The target is a haloacid dehalogenase-like hydrolase from the Terrabacteria group.

Target sequence: MKKYILFDHDGVLVDTEFWYYKAGERALADIGFTLDKDQYLRDMTQSLGTWSQARAAGIDEQTISKQREVRNVYYQEYLRTEAIEIEGVVEALAELSKYVRMPS

Starting minibinder: SKEKKRLFMDVLALFKQIIEKYGADKVANFSQKELEENAAIVFAKAAKKRGDSSEATRRLVRKYFMVPAKLLRLLVNDN

The predicted pose of the binder on its target:
């Protein structure tokens, strides 16, 4: 099964970006919001994130915070269950997440 | 393969050292030039450790470097 691959102009492709999108799509579908792929790609390029469309549609921050946690669970499950070209990505995600939670 | 996974994990360890040097926010927002410069530094270190400075290894290390770079960008910037 060929996965939809997200590009920049350099053609550097990682299937981890595809599954990050699919996890967000699923988490938003759980609450009845259909994530538009083209706008998602623009939002991610602009560092606006997965939740920009939901915010614009009036979904409250408490709901978004809950679904962000759900997206993270789905993403980890996809990375474990889907054929990922590069072995070790789940480990990398776990290690890198530690740096994001540190207070400044 | 086990050899490729070991190389990826070596690259990840070196990437973490870059985070510790510059901070997660800075590294997550590296320009393309900064990414390429740091990938080259990582290649030089990985090549020395492995005794392999071939062009194939350079391309693979660069590919492997871009994975944690993109992941960190997602983690830091997805609000």
């Amino acid at each position: 099964m060929k996965k939809y691959i997200l590009f920049d102009h350099d053609g550097v492709l990682v299937d981890t970006e595809f599954w990050y999108y699919k996890a967000g799509e699923r988490a938003l579908a759980d609450i009845g919001f259909t994530l538009d792929k083209d706008q998602y790609l623009r939002d991610m390029t602009q560092s606006l994130g997965t939740w920009s469309q939901a915010r614009a549609a009036g979904i409250d921050e408490q709901t978004i915070s809950k679904q962000r946690e759900v997206r993270n669970v789905y993403y980890q499950e996809y990375l474990r269950t889907e054929a990922i070209e590069i072995e070790g990505v789940v480990e990398a995600l776990a290690e890198l997440s530690k740096y994001v939670r540190m207070p400044s | 393969s086990k050899e490729k996974k070991r190389l990826f994990m070596d690259v990840l360890a070196l990437f973490k050292q870059i985070i510790e040097k510059y901070g997660a926010d800075k590294v997550a927002n590296f320009s393309q030039k900064e990414l390429e410069e740091n990938a080259a530094i990582v290649f030089a270190k990985a090549a020395k450790k492995r005794g392999d400075s071939s062009e194939a290894t350079r391309r693979l290390v660069r590919k492997y470097f871009m994975v944690p770079a993109k992941l960190l960008r997602l983690l830091v910037n997805d609000n």

Every structure and every change in binding described here comes from prediction, not measurement.

## Round 1: K16→V

The edit K16→V, in the binder's first helix, is predicted to strengthen binding. Lysine forms a salt bridge with the target's E95 and rests against its Y99. Valine gives up the charge pair and packs against both residues, which suggests that a compact nonpolar group suits this spot. Farther away, binder L74 and L75 pick up target E17 and V100 respectively, while binder K70 loses its salt bridge to E17. This design becomes the incumbent.

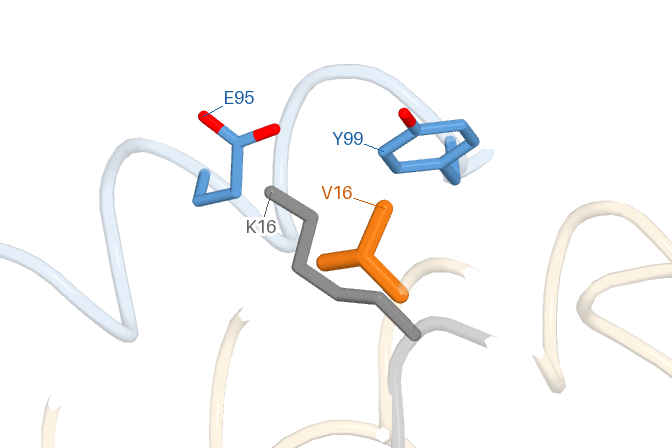
K16→V beside target E95 and Y99, with the old side chain in gray, the new one in orange and target residues in blue. Throughout, dashed lines are the polar contacts of just the one model drawn; only those that persist from model to model count as bonds in the text.

## Round 2: L71→Y and D78→L

Together, L71→Y and D78→L are predicted to weaken binding sharply. In the incumbent, L71 on helix 4 lies against target T16 and L96, while D78 in the tail hydrogen-bonds to target Y20 and T50 and pairs with target R71. Leucine cannot make those polar bonds, and tyrosine may be too bulky, but the variant cannot be placed reliably and either edit could be responsible.

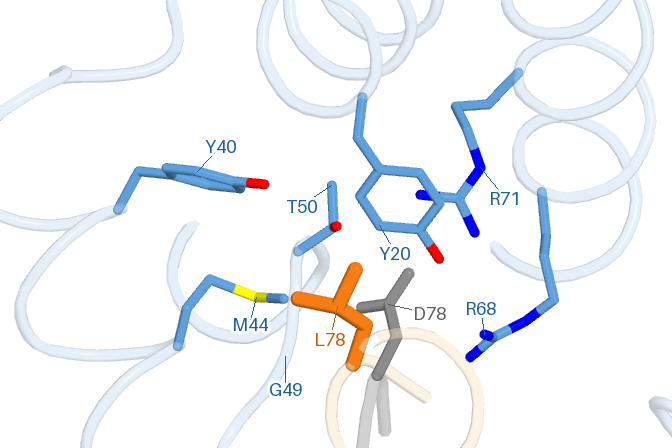
D78→L overlaid on the incumbent's pose, near target Y20, T50 and R71.

## Round 3: F8→M and N79→M

Combining F8→M with N79→M is predicted to weaken binding greatly. The binder's F8 ring, on helix 1, sits against target I86, G88 and A92, and its terminal N79 hydrogen-bonds to the backbone of target S47. Methionine offers neither a flat ring nor an amide. Either loss may matter, though the new binding mode is uncertain.

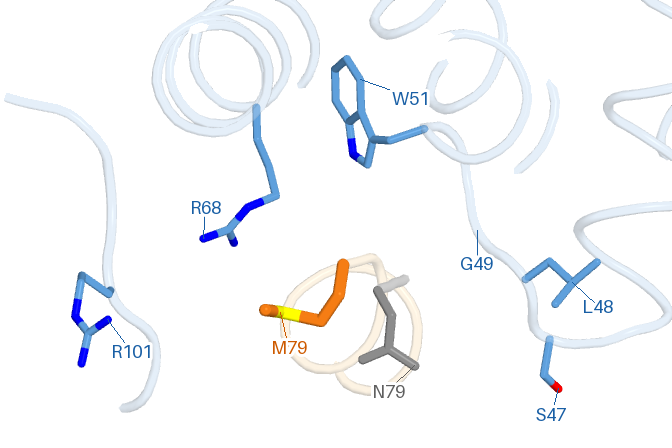
N79→M with target S47, W51 and R68.

## Round 4: K70→Q and L72→R

Much weaker binding is predicted for K70→Q with L72→R, both on helix 4. Binder K70 only grazes target D8, whereas L72 leans on target L96. Putting a charge beside that leucine is a plausible problem, but there is no dependable model of the complex to confirm it.

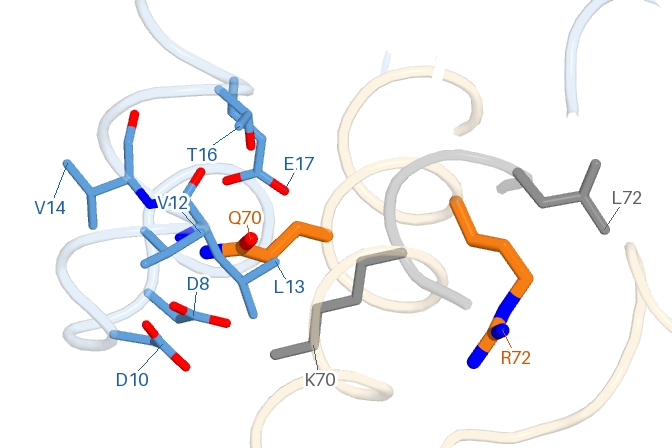
K70→Q and L72→R overlaid on the incumbent's pose, with target D8, V14 and E17.

## Round 5: L12→Q and E20→Y

The helix 1 pair L12→Q and E20→Y is predicted to weaken binding substantially. Locally, little changes: glutamine still touches target A92, and tyrosine keeps the hydrogen bond to target Y99 while adding packing. Nearby, however, binder K5 loses its salt bridge to target E91, and binder M9 and V16 lose their packing on E91 and E95. A polar group at position 12 may unsettle the helix's fit, though the edits are not tested separately.

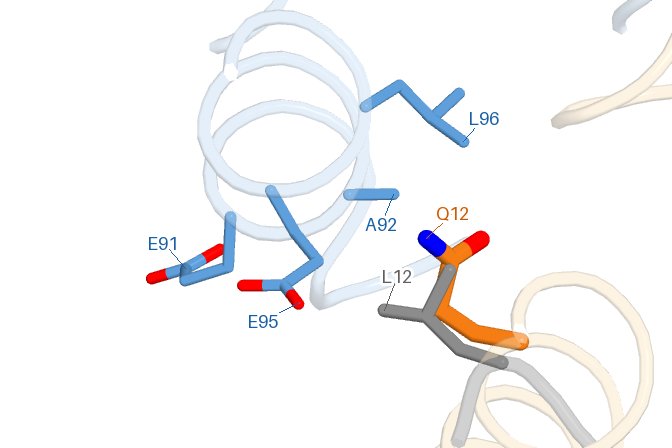
L12→Q among target E91, A92, E95 and L96.

## Round 6: K5→R and L72→E

With K5→R and L72→E, binding is predicted to weaken severely, and the binder's placement becomes unclear. Arginine could in principle preserve the salt bridge from binder K5 to target E91. Suspicion therefore leans toward position 72, where a charged residue again replaces the leucine that meets target L96.

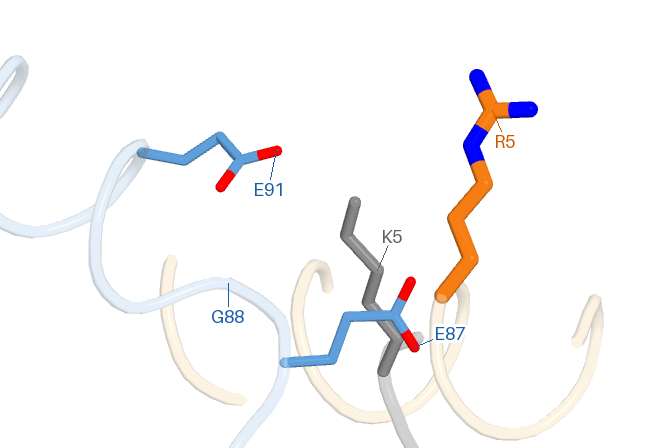
K5→R overlaid on the incumbent's pose, beside target E87, G88 and E91.

## Round 7: V67→Y

On its own, V67→Y is predicted to weaken binding dramatically. This helix 4 valine makes only glancing contact with target I86 and V89, yet the tyrosine variant finds no convincing fit. Light contact apparently does not mean there is room for an aromatic ring.

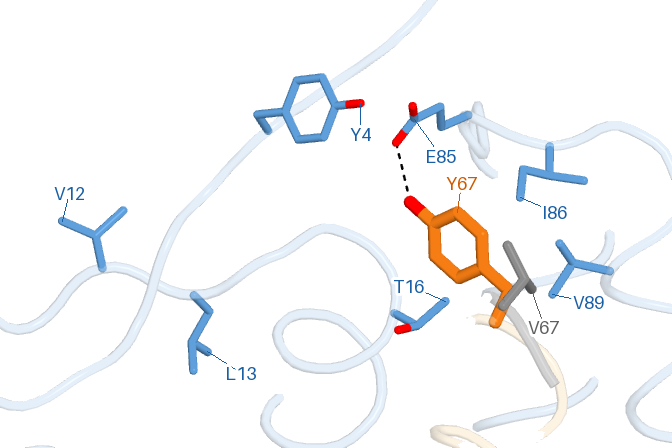
V67→Y with target T16, I86 and V89.

## Round 8: L71→A

The single edit L71→A is predicted to weaken binding by a wide margin. Binder L71 spans target T16 and L96, a reach that alanine's methyl group cannot match. No trustworthy pose emerges, but the likely lesson is that this position needs enough nonpolar bulk to fill the space.

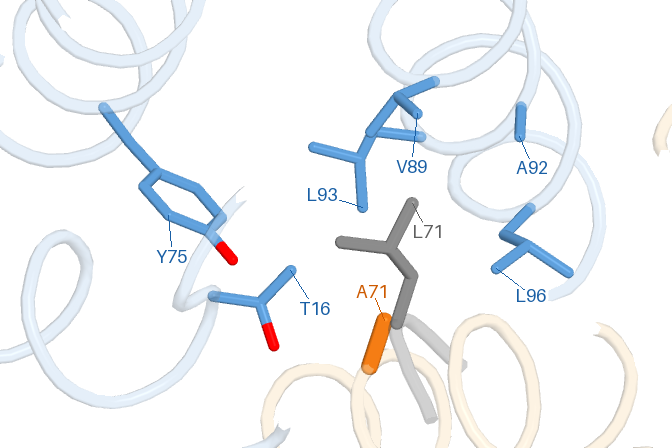
L71→A with target T16, A92, L93 and L96.

## Round 9: K70→L

K70→L is predicted to weaken binding. Where lysine skims target D8, leucine settles against target L6 and E17, while binder V16 loses touch with target E95. A greasy side chain may be a poor neighbor for the acidic E17, so extra packing is not automatically a gain.

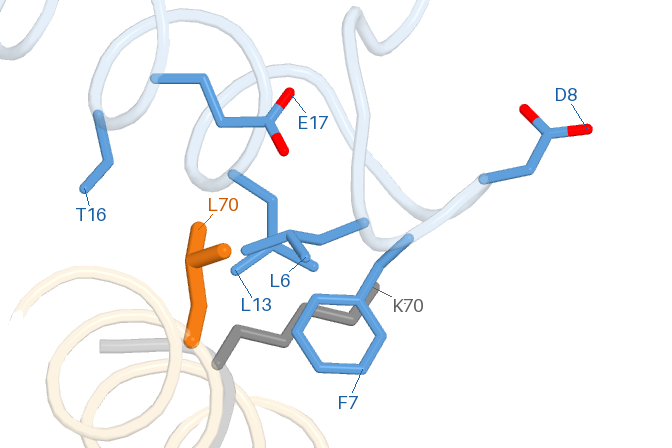
K70→L near target L6, D8 and E17.

## Round 10: P68→L

Binding is predicted to weaken considerably with P68→L on helix 4. Proline just brushes target L96, and leucine makes similarly faint contact with A92 and L96. The losses lie elsewhere: binder L71 parts from target L96, and binder M9 and V16 from target E91 and E95. The larger side chain may nudge both binder helices out of position.

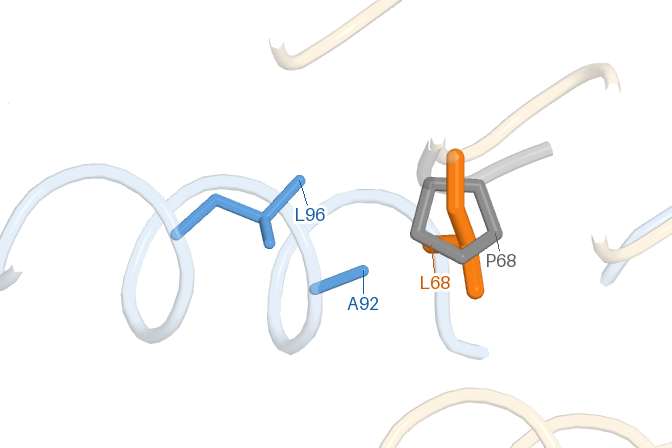
P68→L beside target A92 and L96.

## Round 11: N79→W

At the binder's last residue, N79→W is predicted to weaken binding steeply. Asparagine hydrogen-bonds to the backbone of target S47, and its own backbone bonds to target R55 and R68. A large indole may not fit this polar arrangement, although the variant's pose is too uncertain to say.

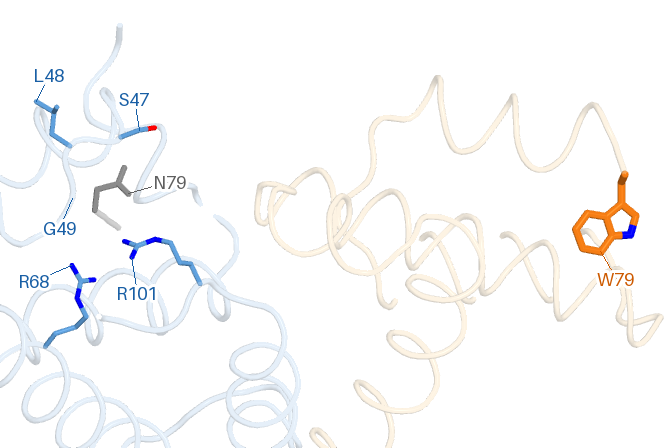
N79→W overlaid on the incumbent's pose, near target S47, G49 and R68.

## Round 12: D78→F

The prediction for D78→F is weaker binding. Phenylalanine packs against target M44 and S47, and its backbone hydrogen-bonds to target Y20. Gone are aspartate's side-chain hydrogen bonds to target Y20 and T50 and its salt bridge with R71. The new packing seems not to repay the loss of that network.

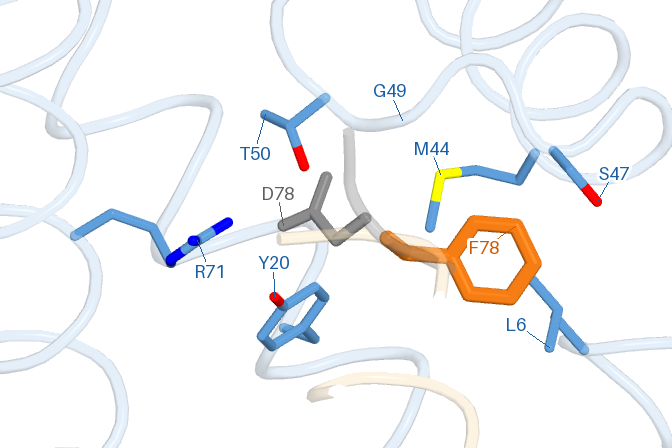
D78→F among target Y20, M44, S47, T50 and R71.

## Round 13: Y64→F and D78→E

Y64→F and D78→E are jointly predicted to weaken binding drastically, leaving no well-defined pose. Both edits are chemically mild. One removes a hydroxyl from the helix 4 ring that meets target I86, and the other lengthens the tail's acid by a carbon. The network around target Y20, T50 and R71 may need aspartate's exact reach, but the missing hydroxyl cannot be ruled out.

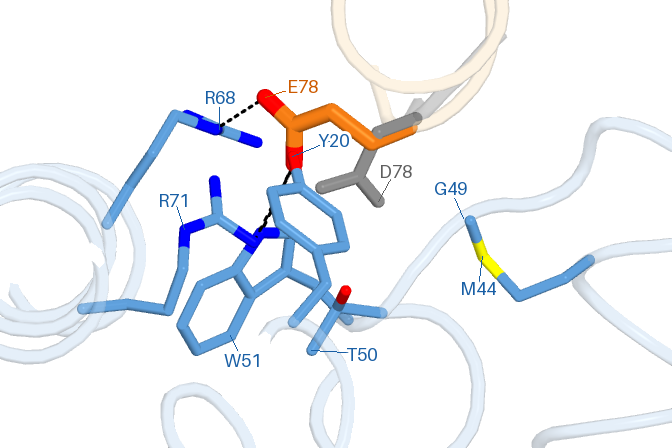
D78→E with target Y20, T50 and R71.

## Round 14: K5→Y and L71→M

Pairing K5→Y with L71→M is predicted to strengthen binding. On helix 1, tyrosine swaps lysine's salt bridge to target E91 for a hydrogen bond and lies along E87, G88 and E91. On helix 4, methionine leaves target T16, keeps L96 and adds A92 and L93, perhaps because its flexible chain follows that nonpolar surface more closely. Binder L75 does lose contact with target L96.

Neither edit can be credited alone. Both join V16 in the new incumbent.

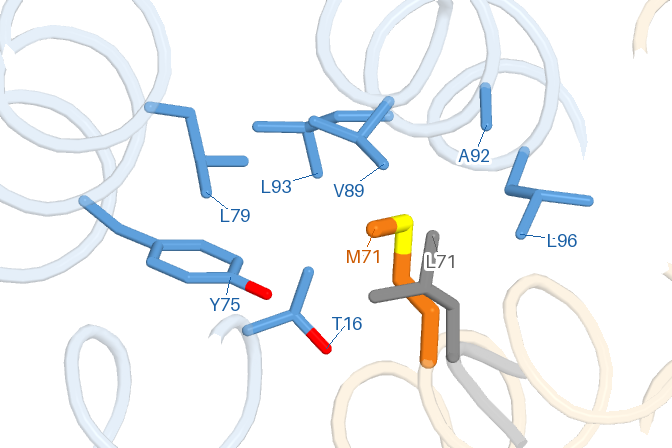
L71→M with target T16, A92, L93 and L96.

## Round 15: K63→M and N79→E

K63→M together with N79→E is predicted to weaken binding heavily. Binder K63, on helix 4, forms a salt bridge with target E85 and touches I86, whereas methionine meets target V12 instead. In the tail, glutamate loses the backbone hydrogen bonds to target R55 and R68 and scarcely reaches W51 and R71. Polar anchors disappear at both sites, and either loss could contribute.

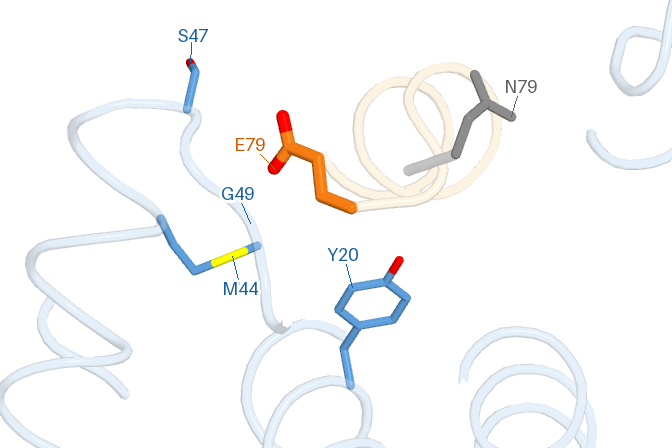
N79→E near target Y20, M44, S47 and G49, with the old binder overlaid on the new pose.

## Round 16: P68→N

P68→N is predicted to leave binding essentially unchanged. Asparagine sits at the fringe of target A92 and L96, much as proline does with L96. Small shifts elsewhere may cancel out: binder L12 and L75 gain packing on target L96, while binder Y5 and D78 each lose some. Proline itself thus seems dispensable, and leucine's earlier trouble may reflect its bulk or shape. The incumbent keeps P68.

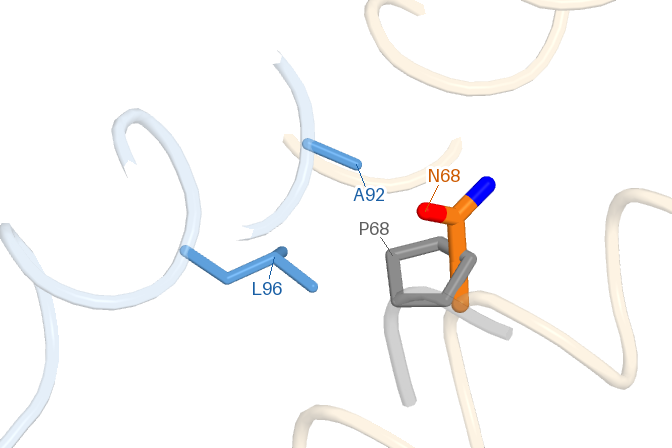
P68→N beside target A92 and L96.

## The final design

The best design is the incumbent from round 14, carrying K5→Y, K16→V and L71→M. It is predicted to bind far more strongly than the starting minibinder, with a confidently modelled interface.

Final sequence: SKEKYRLFMDVLALFVQIIEKYGADKVANFSQKELEENAAIVFAKAAKKRGDSSEATRRLVRKYFMVPAKMLRLLVNDN

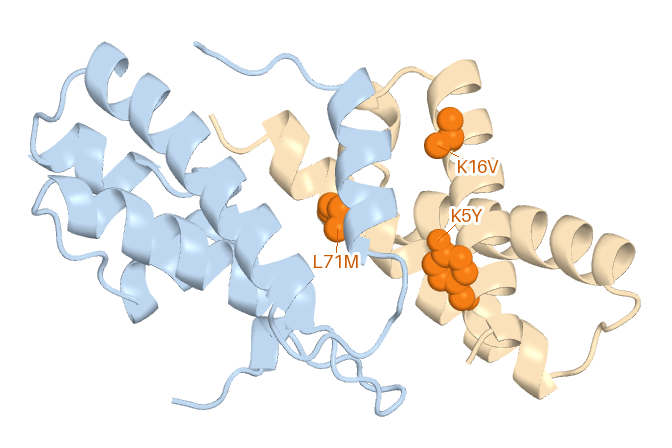
The final complex, with the target in pale blue, the binder in pale orange and the side chains that differ from the start as orange spheres.

## What this target wants

The predictions favor broad, mostly nonpolar coverage of the target from I86 to V100. Binder helix 1 supplies aromatic rings at 5, 8 and 15, leucine at 12 and a compact valine at 16. Helix 4 adds Y64, leucines at 72 and 75, and a sizable nonpolar side chain at 71, methionine in the best design.

Around that patch, they favor specific polar partners: binder K63 for target E85, binder D78 for target Y20, T50 and R71, and a small polar N79 whose backbone meets target R55 and R68.

The single edits argue against alanine at binder position 71, leucine at 68 or 70, and aromatic rings at 67, 78 or 79. A charge at 72 and a polar group at 12 also look unfavorable, though that evidence comes only from paired edits.